Client: How can an antibody grip a site that mixes greasy strands with loops rich in acidic side chains? The target is an FHA domain-containing protein from Inquilinus sp.

Target sequence: MGDRVQSIVIGRDERCDLIISSYFASRRHAVVEKRRDRFILTDESSNGTFVVPRQSAEIYLKRESLPLIGRGTISLGAAPGGDDAHTIDYAIGPPD

Starting antibody Fv: VH: EVQLVESGGGLVQPGGSLRLSCAASGYDFDESRIHWVRQAPGKGLEWVGMILLDDDFTRFNPNFKDRFTISADTSKNTAYLQMNSLRAEDTAVYYCATRTIGILSFPYWGQGTLVTVSS VL: DIQMTQSPSSLSASVGDRVTITCKSSQSLEVILIGRDNFAWYQQKPGKAPKLLIYWGYKLQSGVPSRFSGSGSGTDFTLTISSLQPEDFATYYCQQPMIKPLTFGQGTKVEIK

The predicted pose of the binder on its target:
């Protein structure tokens, strides 16, 4: 395995590794890739990806990448709110 | 309303083969998908696999490796579960189930069809 | 594979009792990614197909009585029946419908005391 990247494809399509039921999401929306000890989120969507790290400001990604650290939320194609079918909780590393 | 009807169950000897059918109606073809779930007598629910009716994409529970295949006939809106090399532990009620837009779980289930593998 | 563990395996209760069933899902230790539609509850009576009660961990399926409720977050979820009725004696299953292979809990049988 060496330094090969492991990845999780996220989206509405049944072919994704993590399936999100919301039509806000693209069929193939985003990818979380492991590079050594880091997890990199890359947006591949039409509507972008909203990341809200815990106790931090919202970050909007459109065809861009962001390291995920600690805890937070990822929202596909729309900002978090209401019934959040398009929202994913993430947790990287040991519990707080 | 979505309706699912399984058929093709019955008694079969160990080592035998059987094909189950799941006929769907009232279905939205743009996201049509059929899942197979089985339940051995007195036991819990076990996901077998799924197919997208319109492009033959399939996924299987690894526990059924190489013995079961899933196919579809889109013109008949029907999914098939082909079971080969059947064993006594494959005795179960086999259900088909589907989801709807916005929900990944299964609001729609067929009545089930019993497969008995016995000498 | 994500293992779903229900507790208890069975329980005895009387009509009118408050009943609580729990379910815990396994997850990878390196990263946890949990969508909102990560948990469902089903009711099954003998000789019948399962019936969806709760999706998204807390949303009532159409036609399900309000005495049923789902709660929890992350990997820990609870089904509550606030006042058990005669028709609620059944087996209950949790499910994670998000990551293949889809998995169900082993079931909780709710029996009359």
């Amino acid at each position: 395995m060496g330094d090969r990247v492991q990845s999780i494809v996220i989206g509405r399509d049944e072919r994704c590794d993590l399936i999100i039921s919301s039509y806000f999401a693209s069929r193939r929306h985003a990818v979380v890739e492991k590079r050594r000890d880091r997890f990199i989120l890359t947006d591949e969507s039409s509507n972008g990806t909203f990341v809200v790290p815990r106790q931090s400001a919202e970050i909007y990604l459109k065809r861009e990448s962001l390291p995920l650290i600690g805890r937070g939320t990822i929202s596909l194609g729309a900002a978090p709110g209401g019934d959040d079918a398009h929202t994913i909780d993430y947790a990287i590393g040991p519990p707080d | 309303e979505v309706q699912l009807v399984e058929s093709g169950g019955g008694l079969v000897q160990p080592g035998g083969s059987l094909r189950l059918s799941c006929a769907a109606s009232g279905y939205d073809f743009d996201e049509s998908r059929i899942h197979w779930v089985r339940q051995a007598p007195g036991k819990g629910l076990e996901w077998v696999g799924m197919i997208l009716l319109d492009d033959d994409f399939t996924r299987f529970n690894p526990n059924f490796k190489d013995r079961f295949t899933i196919s579809a006939d889109t013109s008949k809106n029907t999914a098939y579960l082909q079971m080969n090399s059947l064993r006594a532990e494959d005795t179960a009620v086999y259900y088909c189930a589907t989801r709807t837009i916005g929900i990944l779980s299964f609001p729609y289930w067929g009545q089930g069809t019993l497969v008995t593998v016995s000498s | 594979d994500i293992q779903m563990t229900q507790s208890p395996s069975s329980l005895s209760a009387s009509v009118g009792d408050r009943v609580t069933i729990t379910c815990k899902s396994s997850q990878s230790l390196e990263v946890i990614l949990i969508g909102r539609d990560n948990f469902a509850w089903y009711q099954q009576k003998p000789g019948k197909a399962p019936k969806l009660l709760i999706y998204w961990g807390y949303k009532l399926q159409s036609g399900v009585p309000s005495r049923f409720s789902g709660s929890g977050s992350g990997t820990d979820f609870t089904l509550t029946i606030s006042s058990l009725q005669p028709e609620d004696f059944a087996t209950y299953y949790c499910q994670q419908p998000m990551i293949k292979p889809l998995t169900f809990g082993q079931g909780t049988k709710v029996e009359i005391k």

Consultant: It has to cover nonpolar surface while finding partners for the charges it takes out of water. Every structure and outcome here comes from computation, with no laboratory measurement behind it. H: and L: mark the heavy and light chains, and unprefixed residues are the target's. Numbering runs sequentially along each chain.

Client: L:Asp37, in CDR-L1, has no lasting contact with the target. Does L:Asp37→Leu improve or worsen binding?

Consultant: It greatly worsens predicted binding. The leucine lies against Asp83 and Asp84, and other contacts shift, with L:Trp56 leaving Ala85 and L:Met98 leaving Leu18. The aspartate may help shape its own loop.

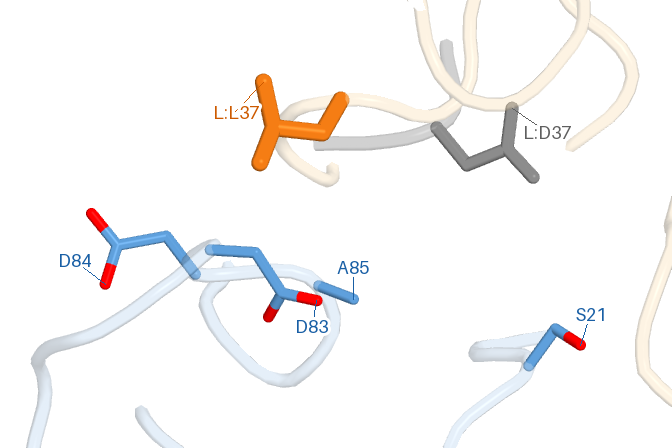
L:Asp37→Leu near Asp83, Asp84 and Ala85, with the old side chain gray, the new one orange and target residues blue. Each close-up shows one of several predicted models, with close polar atoms joined by dashes; the discussion ignores those that don't recur across predictions.

Client: H:Leu52, in CDR-H2, rests against Glu14. Is the H:Leu52→Tyr mutant a stronger binder?

Consultant: No, it is predicted to be far weaker. No reliable bound arrangement emerges, so I can only suggest that the ring is too bulky for the space beside Glu14.

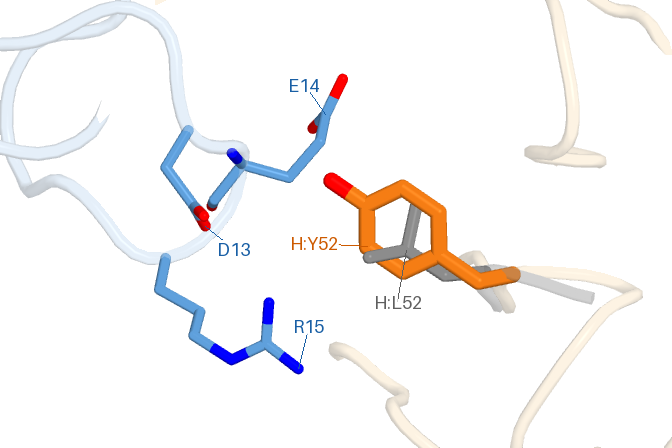
H:Leu52→Tyr laid onto the parent's pose, near Asp13, Glu14 and Arg15.

Client: L:Tyr58, in CDR-L2, hydrogen-bonds to Asp83. With L:Tyr58→Asn, would the antibody hold on more firmly?

Consultant: No, much less firmly in the prediction, and its placement becomes uncertain. Asparagine can also donate a hydrogen bond, but may be too short to stand in for tyrosine.

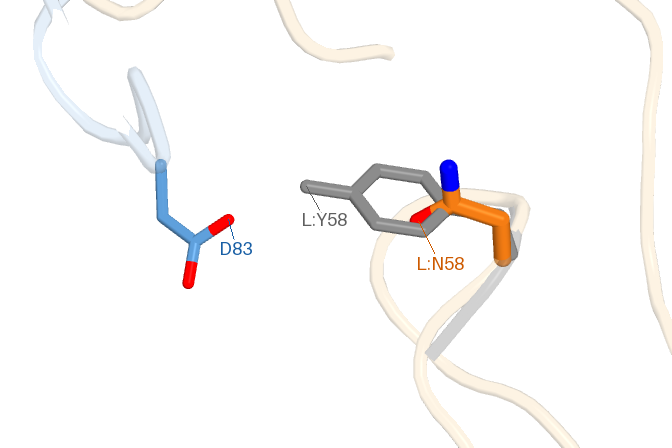
L:Tyr58→Asn overlaid on the parent's pose, beside Asp83.

Client: L:Glu30, in CDR-L1, forms a salt bridge with Lys34 and leans on Phe39. How would you characterise the outcome of L:Glu30→Met?

Consultant: Severely impaired binding, as computed, with no dependable structure. Methionine could suit Phe39 but cannot pair with Lys34, which suggests that the charge matters.

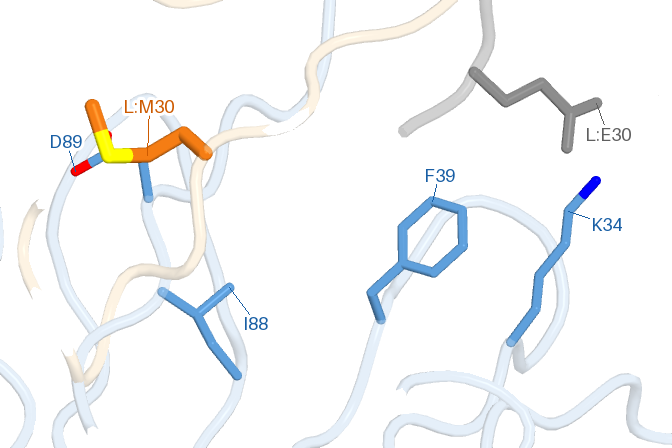
L:Glu30→Met superimposed on the parent's pose, near Lys34 and Phe39.

Client: L:Ile99, in CDR-L3, only grazes Asp17 and Leu18. Does L:Ile99→Leu weaken or strengthen binding?

Consultant: It strengthens predicted binding, and the substitution enters the parent sequence, on which later mutants are built. The new side chain settles against Leu18. Moving the branch one carbon outward probably gives a better fit to that nonpolar neighbour.

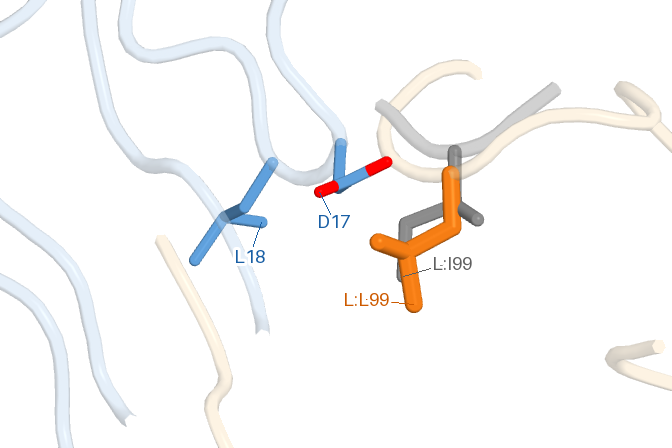
L:Ile99→Leu beside Asp17 and Leu18.

Client: With L:Leu99 now against Leu18, is L:Leu99→Arg tolerated without loss of affinity?

Consultant: No, much of the predicted affinity is lost, and the complex cannot be placed with confidence. Although Asp17 is nearby, a long charged side chain seems a poor replacement for the hydrophobic contact.

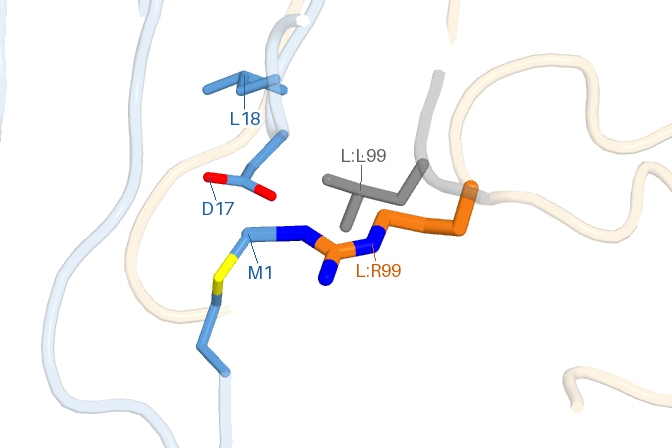
L:Leu99→Arg with Met1, Asp17 and Leu18.

Client: Back at L:Asp37, which lacks a steady target partner, does L:Asp37→Ser improve or worsen binding?

Consultant: It worsens modelled binding sharply. Serine touches Ala85 and new backbone hydrogen bonds appear elsewhere, but L:Trp56 loses Asp83 and Ala85, and L:Tyr58 loses its bond to Asp83. Since both leucine and serine fare badly, the carboxylate may help organise the antibody's loops.

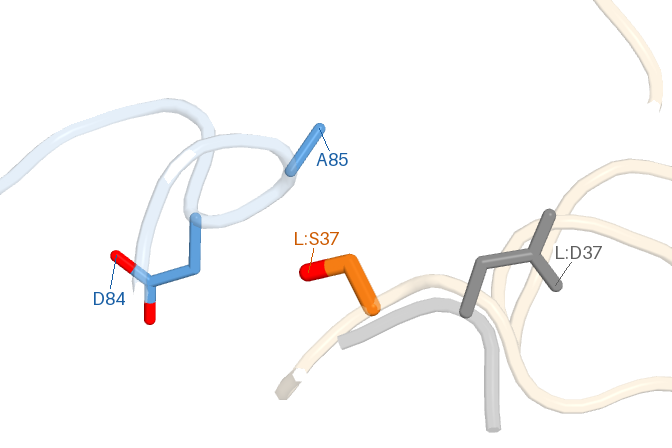
L:Asp37→Ser near Asp84 and Ala85.

Client: L:Lys100, in CDR-L3, bonds to Glu14 in the starting design, but in the parent sequence it merely brushes Glu14, Cys16, Asp17 and Ile19. Is the L:Lys100→Arg mutant a stronger binder?

Consultant: Yes, it is predicted to be stronger, and it becomes the parent sequence. Arginine hydrogen-bonds to the Glu14 backbone, although L:Lys59 loses its salt bridge to Asp83. The longer side chain, with several donors, probably reaches that backbone more easily.

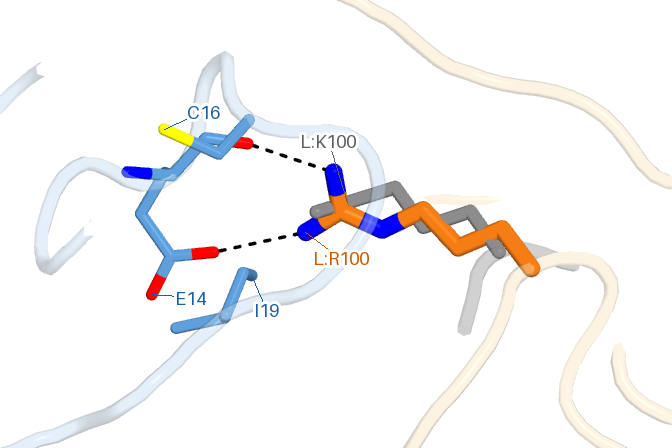
L:Lys100→Arg with Glu14, Cys16 and Ile19.

Client: L:Ile32, in CDR-L1, pairs backbone to backbone with Ala91. Would L:Ile32→Lys give a firmer hold?

Consultant: No, the expected hold is far looser, with no trustworthy pose. Lysine has the same backbone groups, so that bond alone doesn't explain it. Beta-branched isoleucine may favour the extended shape needed to lie along the target's strand.

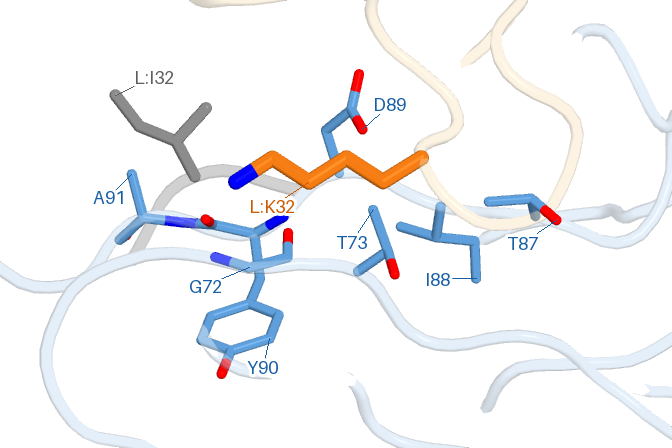
L:Ile32→Lys laid onto the parent's pose, near Asp89, Tyr90 and Ala91.

Client: L:Asp37 still makes no stable target contact. Characterise the outcome of L:Asp37→Ser now that the parent sequence carries L:Arg100.

Consultant: Predicted binding is again badly impaired. Serine finds no steady partner, L:Val31 loses Met1, L:Arg36 rests against Asp89, and L:Arg100 gains a salt bridge with Asp17. These contacts don't account for the drop, which again hints at a role within the antibody.

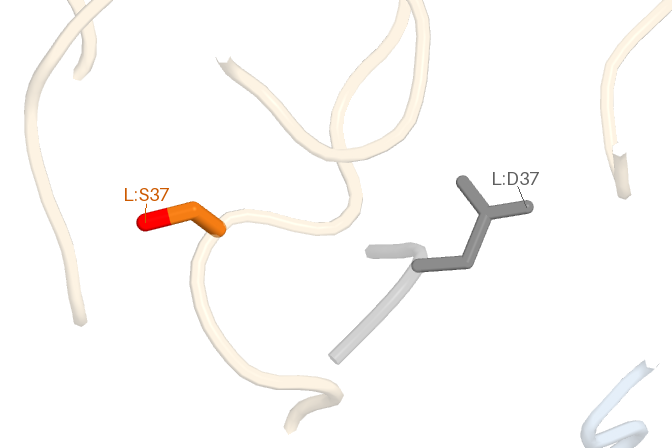
L:Asp37→Ser with the parent laid onto the mutant's pose, and no target residue close enough to draw.

Client: L:Arg100 donates a hydrogen bond to the Glu14 backbone. Does L:Arg100→Tyr weaken or strengthen binding?

Consultant: It weakens computed binding greatly, leaving the docking uncertain. A rigid, neutral ring probably cannot reproduce arginine's bond or complement the acidic surroundings.

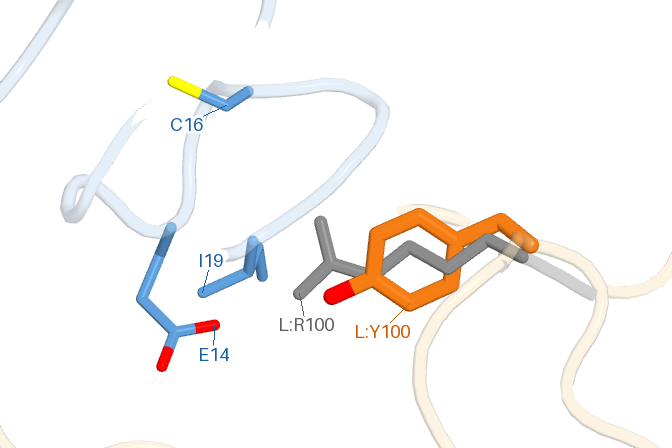
L:Arg100→Tyr overlaid on the parent's pose, near Glu14, Cys16 and Ile19.

Client: L:Leu29, in CDR-L1, just skims Gly93. Is L:Leu29→Lys tolerated without loss of affinity?

Consultant: No, predicted affinity falls steeply. Lysine makes only glancing contact with Met1, Asp3 and Gly93. Elsewhere some contacts form, while L:Trp56 leaves Ala85 and L:Met98 leaves Leu18. The cause is unclear, though leucine may support the loop from within.

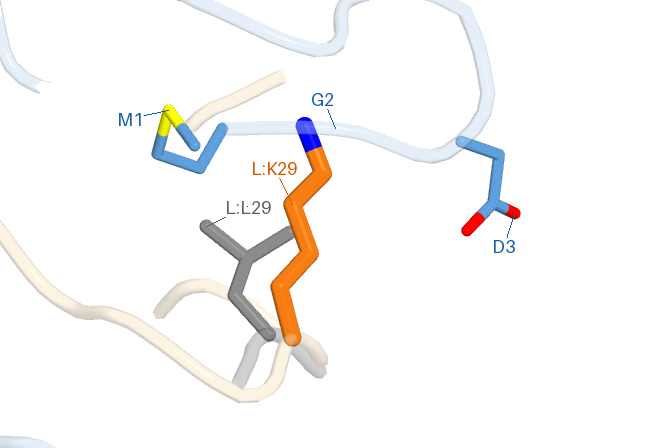
L:Leu29→Lys near Met1, Gly2 and Asp3.

Client: H:Arg99, in CDR-H3, makes a salt bridge with Glu14. Can you tell me whether H:Arg99→Leu improves or worsens binding?

Consultant: It makes predicted binding far worse. Leucine has no steady target contact, and L:Arg100 also loses its bond to the Glu14 backbone. Gains elsewhere, including H:Met50 against Glu14, do not compensate. That enclosed glutamate probably needs the positive partner.

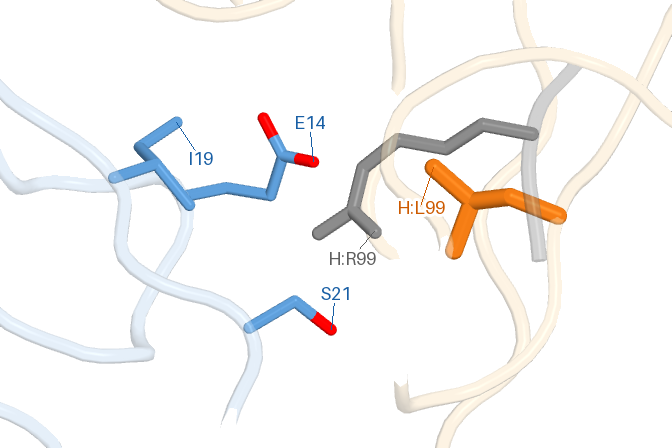
H:Arg99→Leu with Glu14, Ile19 and Ser21.

Client: On the light chain, L:Leu99 sits against Leu18. Is the L:Leu99→Glu mutant a stronger binder?

Consultant: No, it is modelled as much weaker, without a credible bound structure. Asp17 may repel it, but arginine also does poorly here, so losing the nonpolar fit is the simpler explanation.

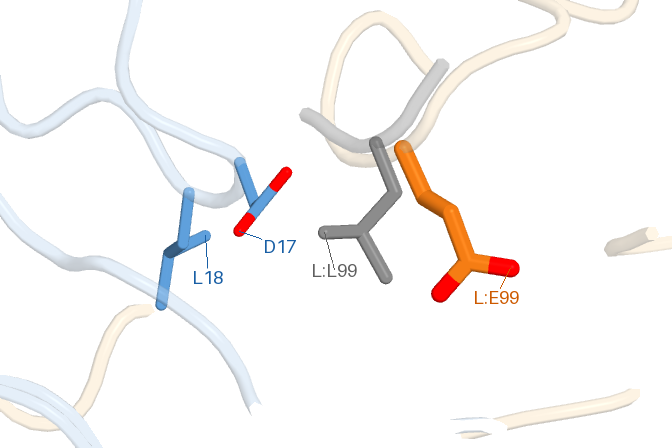
L:Leu99→Glu superimposed on the parent's pose, beside Asp17 and Leu18.

Client: Returning to L:Arg100 and its bond to the Glu14 backbone, would L:Arg100→His hold the target more firmly?

Consultant: No, far less firmly by prediction, and no clear pose results. Histidine is shorter and mostly neutral. Taken with lysine and tyrosine, it suggests that this position rewards reach, charge and hydrogen-bond geometry together.

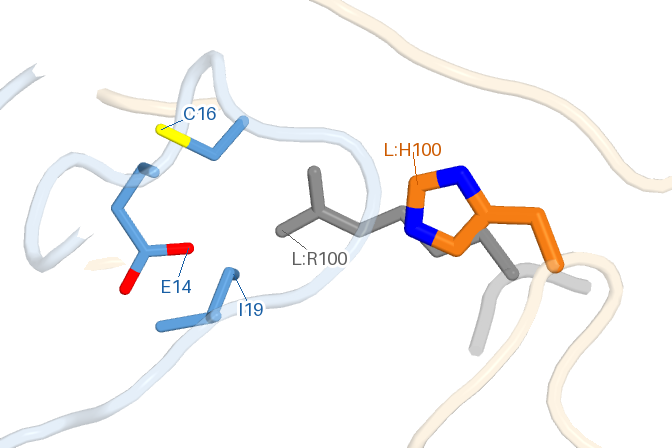
L:Arg100→His laid onto the parent's pose, near Glu14, Cys16 and Ile19.

Client: H:Asp55, in CDR-H2, forms a salt bridge with Arg15. What is the binding outcome of H:Asp55→Trp?

Consultant: Heavily impaired binding is predicted, with the geometry unresolved. Tryptophan removes the charge pair and adds considerable bulk, and either could be responsible.

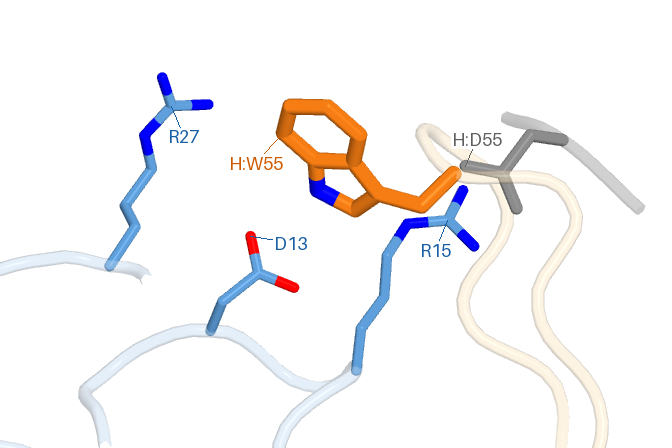
H:Asp55→Trp overlaid on the parent's pose, near Asp13, Arg15 and Arg27.

Client: H:Phe57, in the same loop, lies across Glu14 and Arg15. Does H:Phe57→Leu weaken or strengthen binding?

Consultant: It weakens predicted binding by a wide margin, and the pose is unreliable. Hydrophobicity alone seems insufficient, perhaps because a flat ring covers those long side chains better than leucine can.

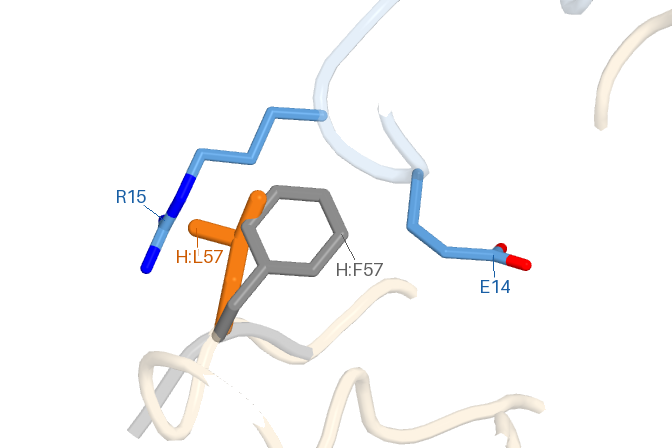
H:Phe57→Leu superimposed on the parent's pose, beside Glu14 and Arg15.

Client: Which design comes out best overall?

Consultant: The one carrying L:Ile99→Leu and L:Lys100→Arg, neighbours in CDR-L3 that each help at their own step. Its predicted binding is far better than the starting design's, and its interface is modelled with confidence.

Final sequence: VH: EVQLVESGGGLVQPGGSLRLSCAASGYDFDESRIHWVRQAPGKGLEWVGMILLDDDFTRFNPNFKDRFTISADTSKNTAYLQMNSLRAEDTAVYYCATRTIGILSFPYWGQGTLVTVSS VL: DIQMTQSPSSLSASVGDRVTITCKSSQSLEVILIGRDNFAWYQQKPGKAPKLLIYWGYKLQSGVPSRFSGSGSGTDFTLTISSLQPEDFATYYCQQPMLRPLTFGQGTKVEIK

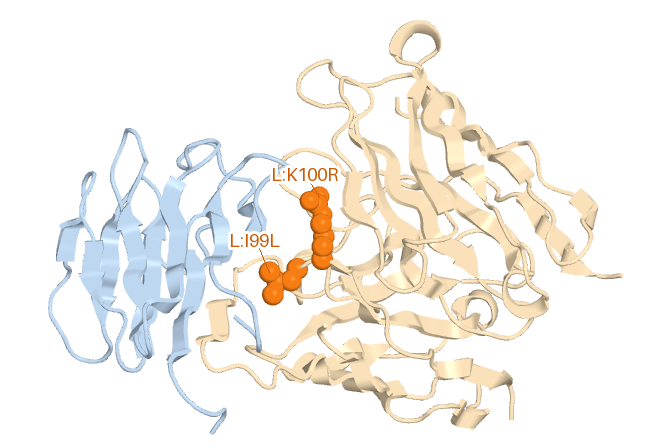
The whole final complex, with the target pale blue, the antibody pale orange, and L:Leu99 and L:Arg100 as orange spheres.

Client: So what does this target want from a binder?

Consultant: Around Glu14, the predictions favour positive charge: salt bridges from H:Arg33 and H:Arg99, and a bond to its backbone from L:Arg100. They also favour compact H:Leu52 and aromatic H:Phe57 covering that loop, with acidic H:Asp55 facing Arg15. At Leu18 they prefer a well-fitted nonpolar side chain, L:Leu99, alongside L:Met98.

CDR-L1 runs along the target's strand, with L:Glu30, L:Ile32 and L:Ile34 bonding backbone to backbone with Gly93, Ala91 and Asp89. L:Val31 covers Phe39 and Ile92, L:Leu33 nestles among Ile8, Leu18, Ile88 and Tyr90, and salt bridges join L:Glu30 to Lys34 and L:Arg36 to Asp89. Of these CDR-L1 positions, only L:Glu30 and L:Ile32 are probed by substitution.

The predictions argue against removing the charged partners of Glu14, Arg15 or Lys34, putting a charge at L:Leu99, or placing rings at H:Leu52, H:Asp55 or L:Arg100. They also favour keeping L:Leu29, L:Asp37 and L:Tyr58, which make little direct contact in the final complex yet appear costly to replace.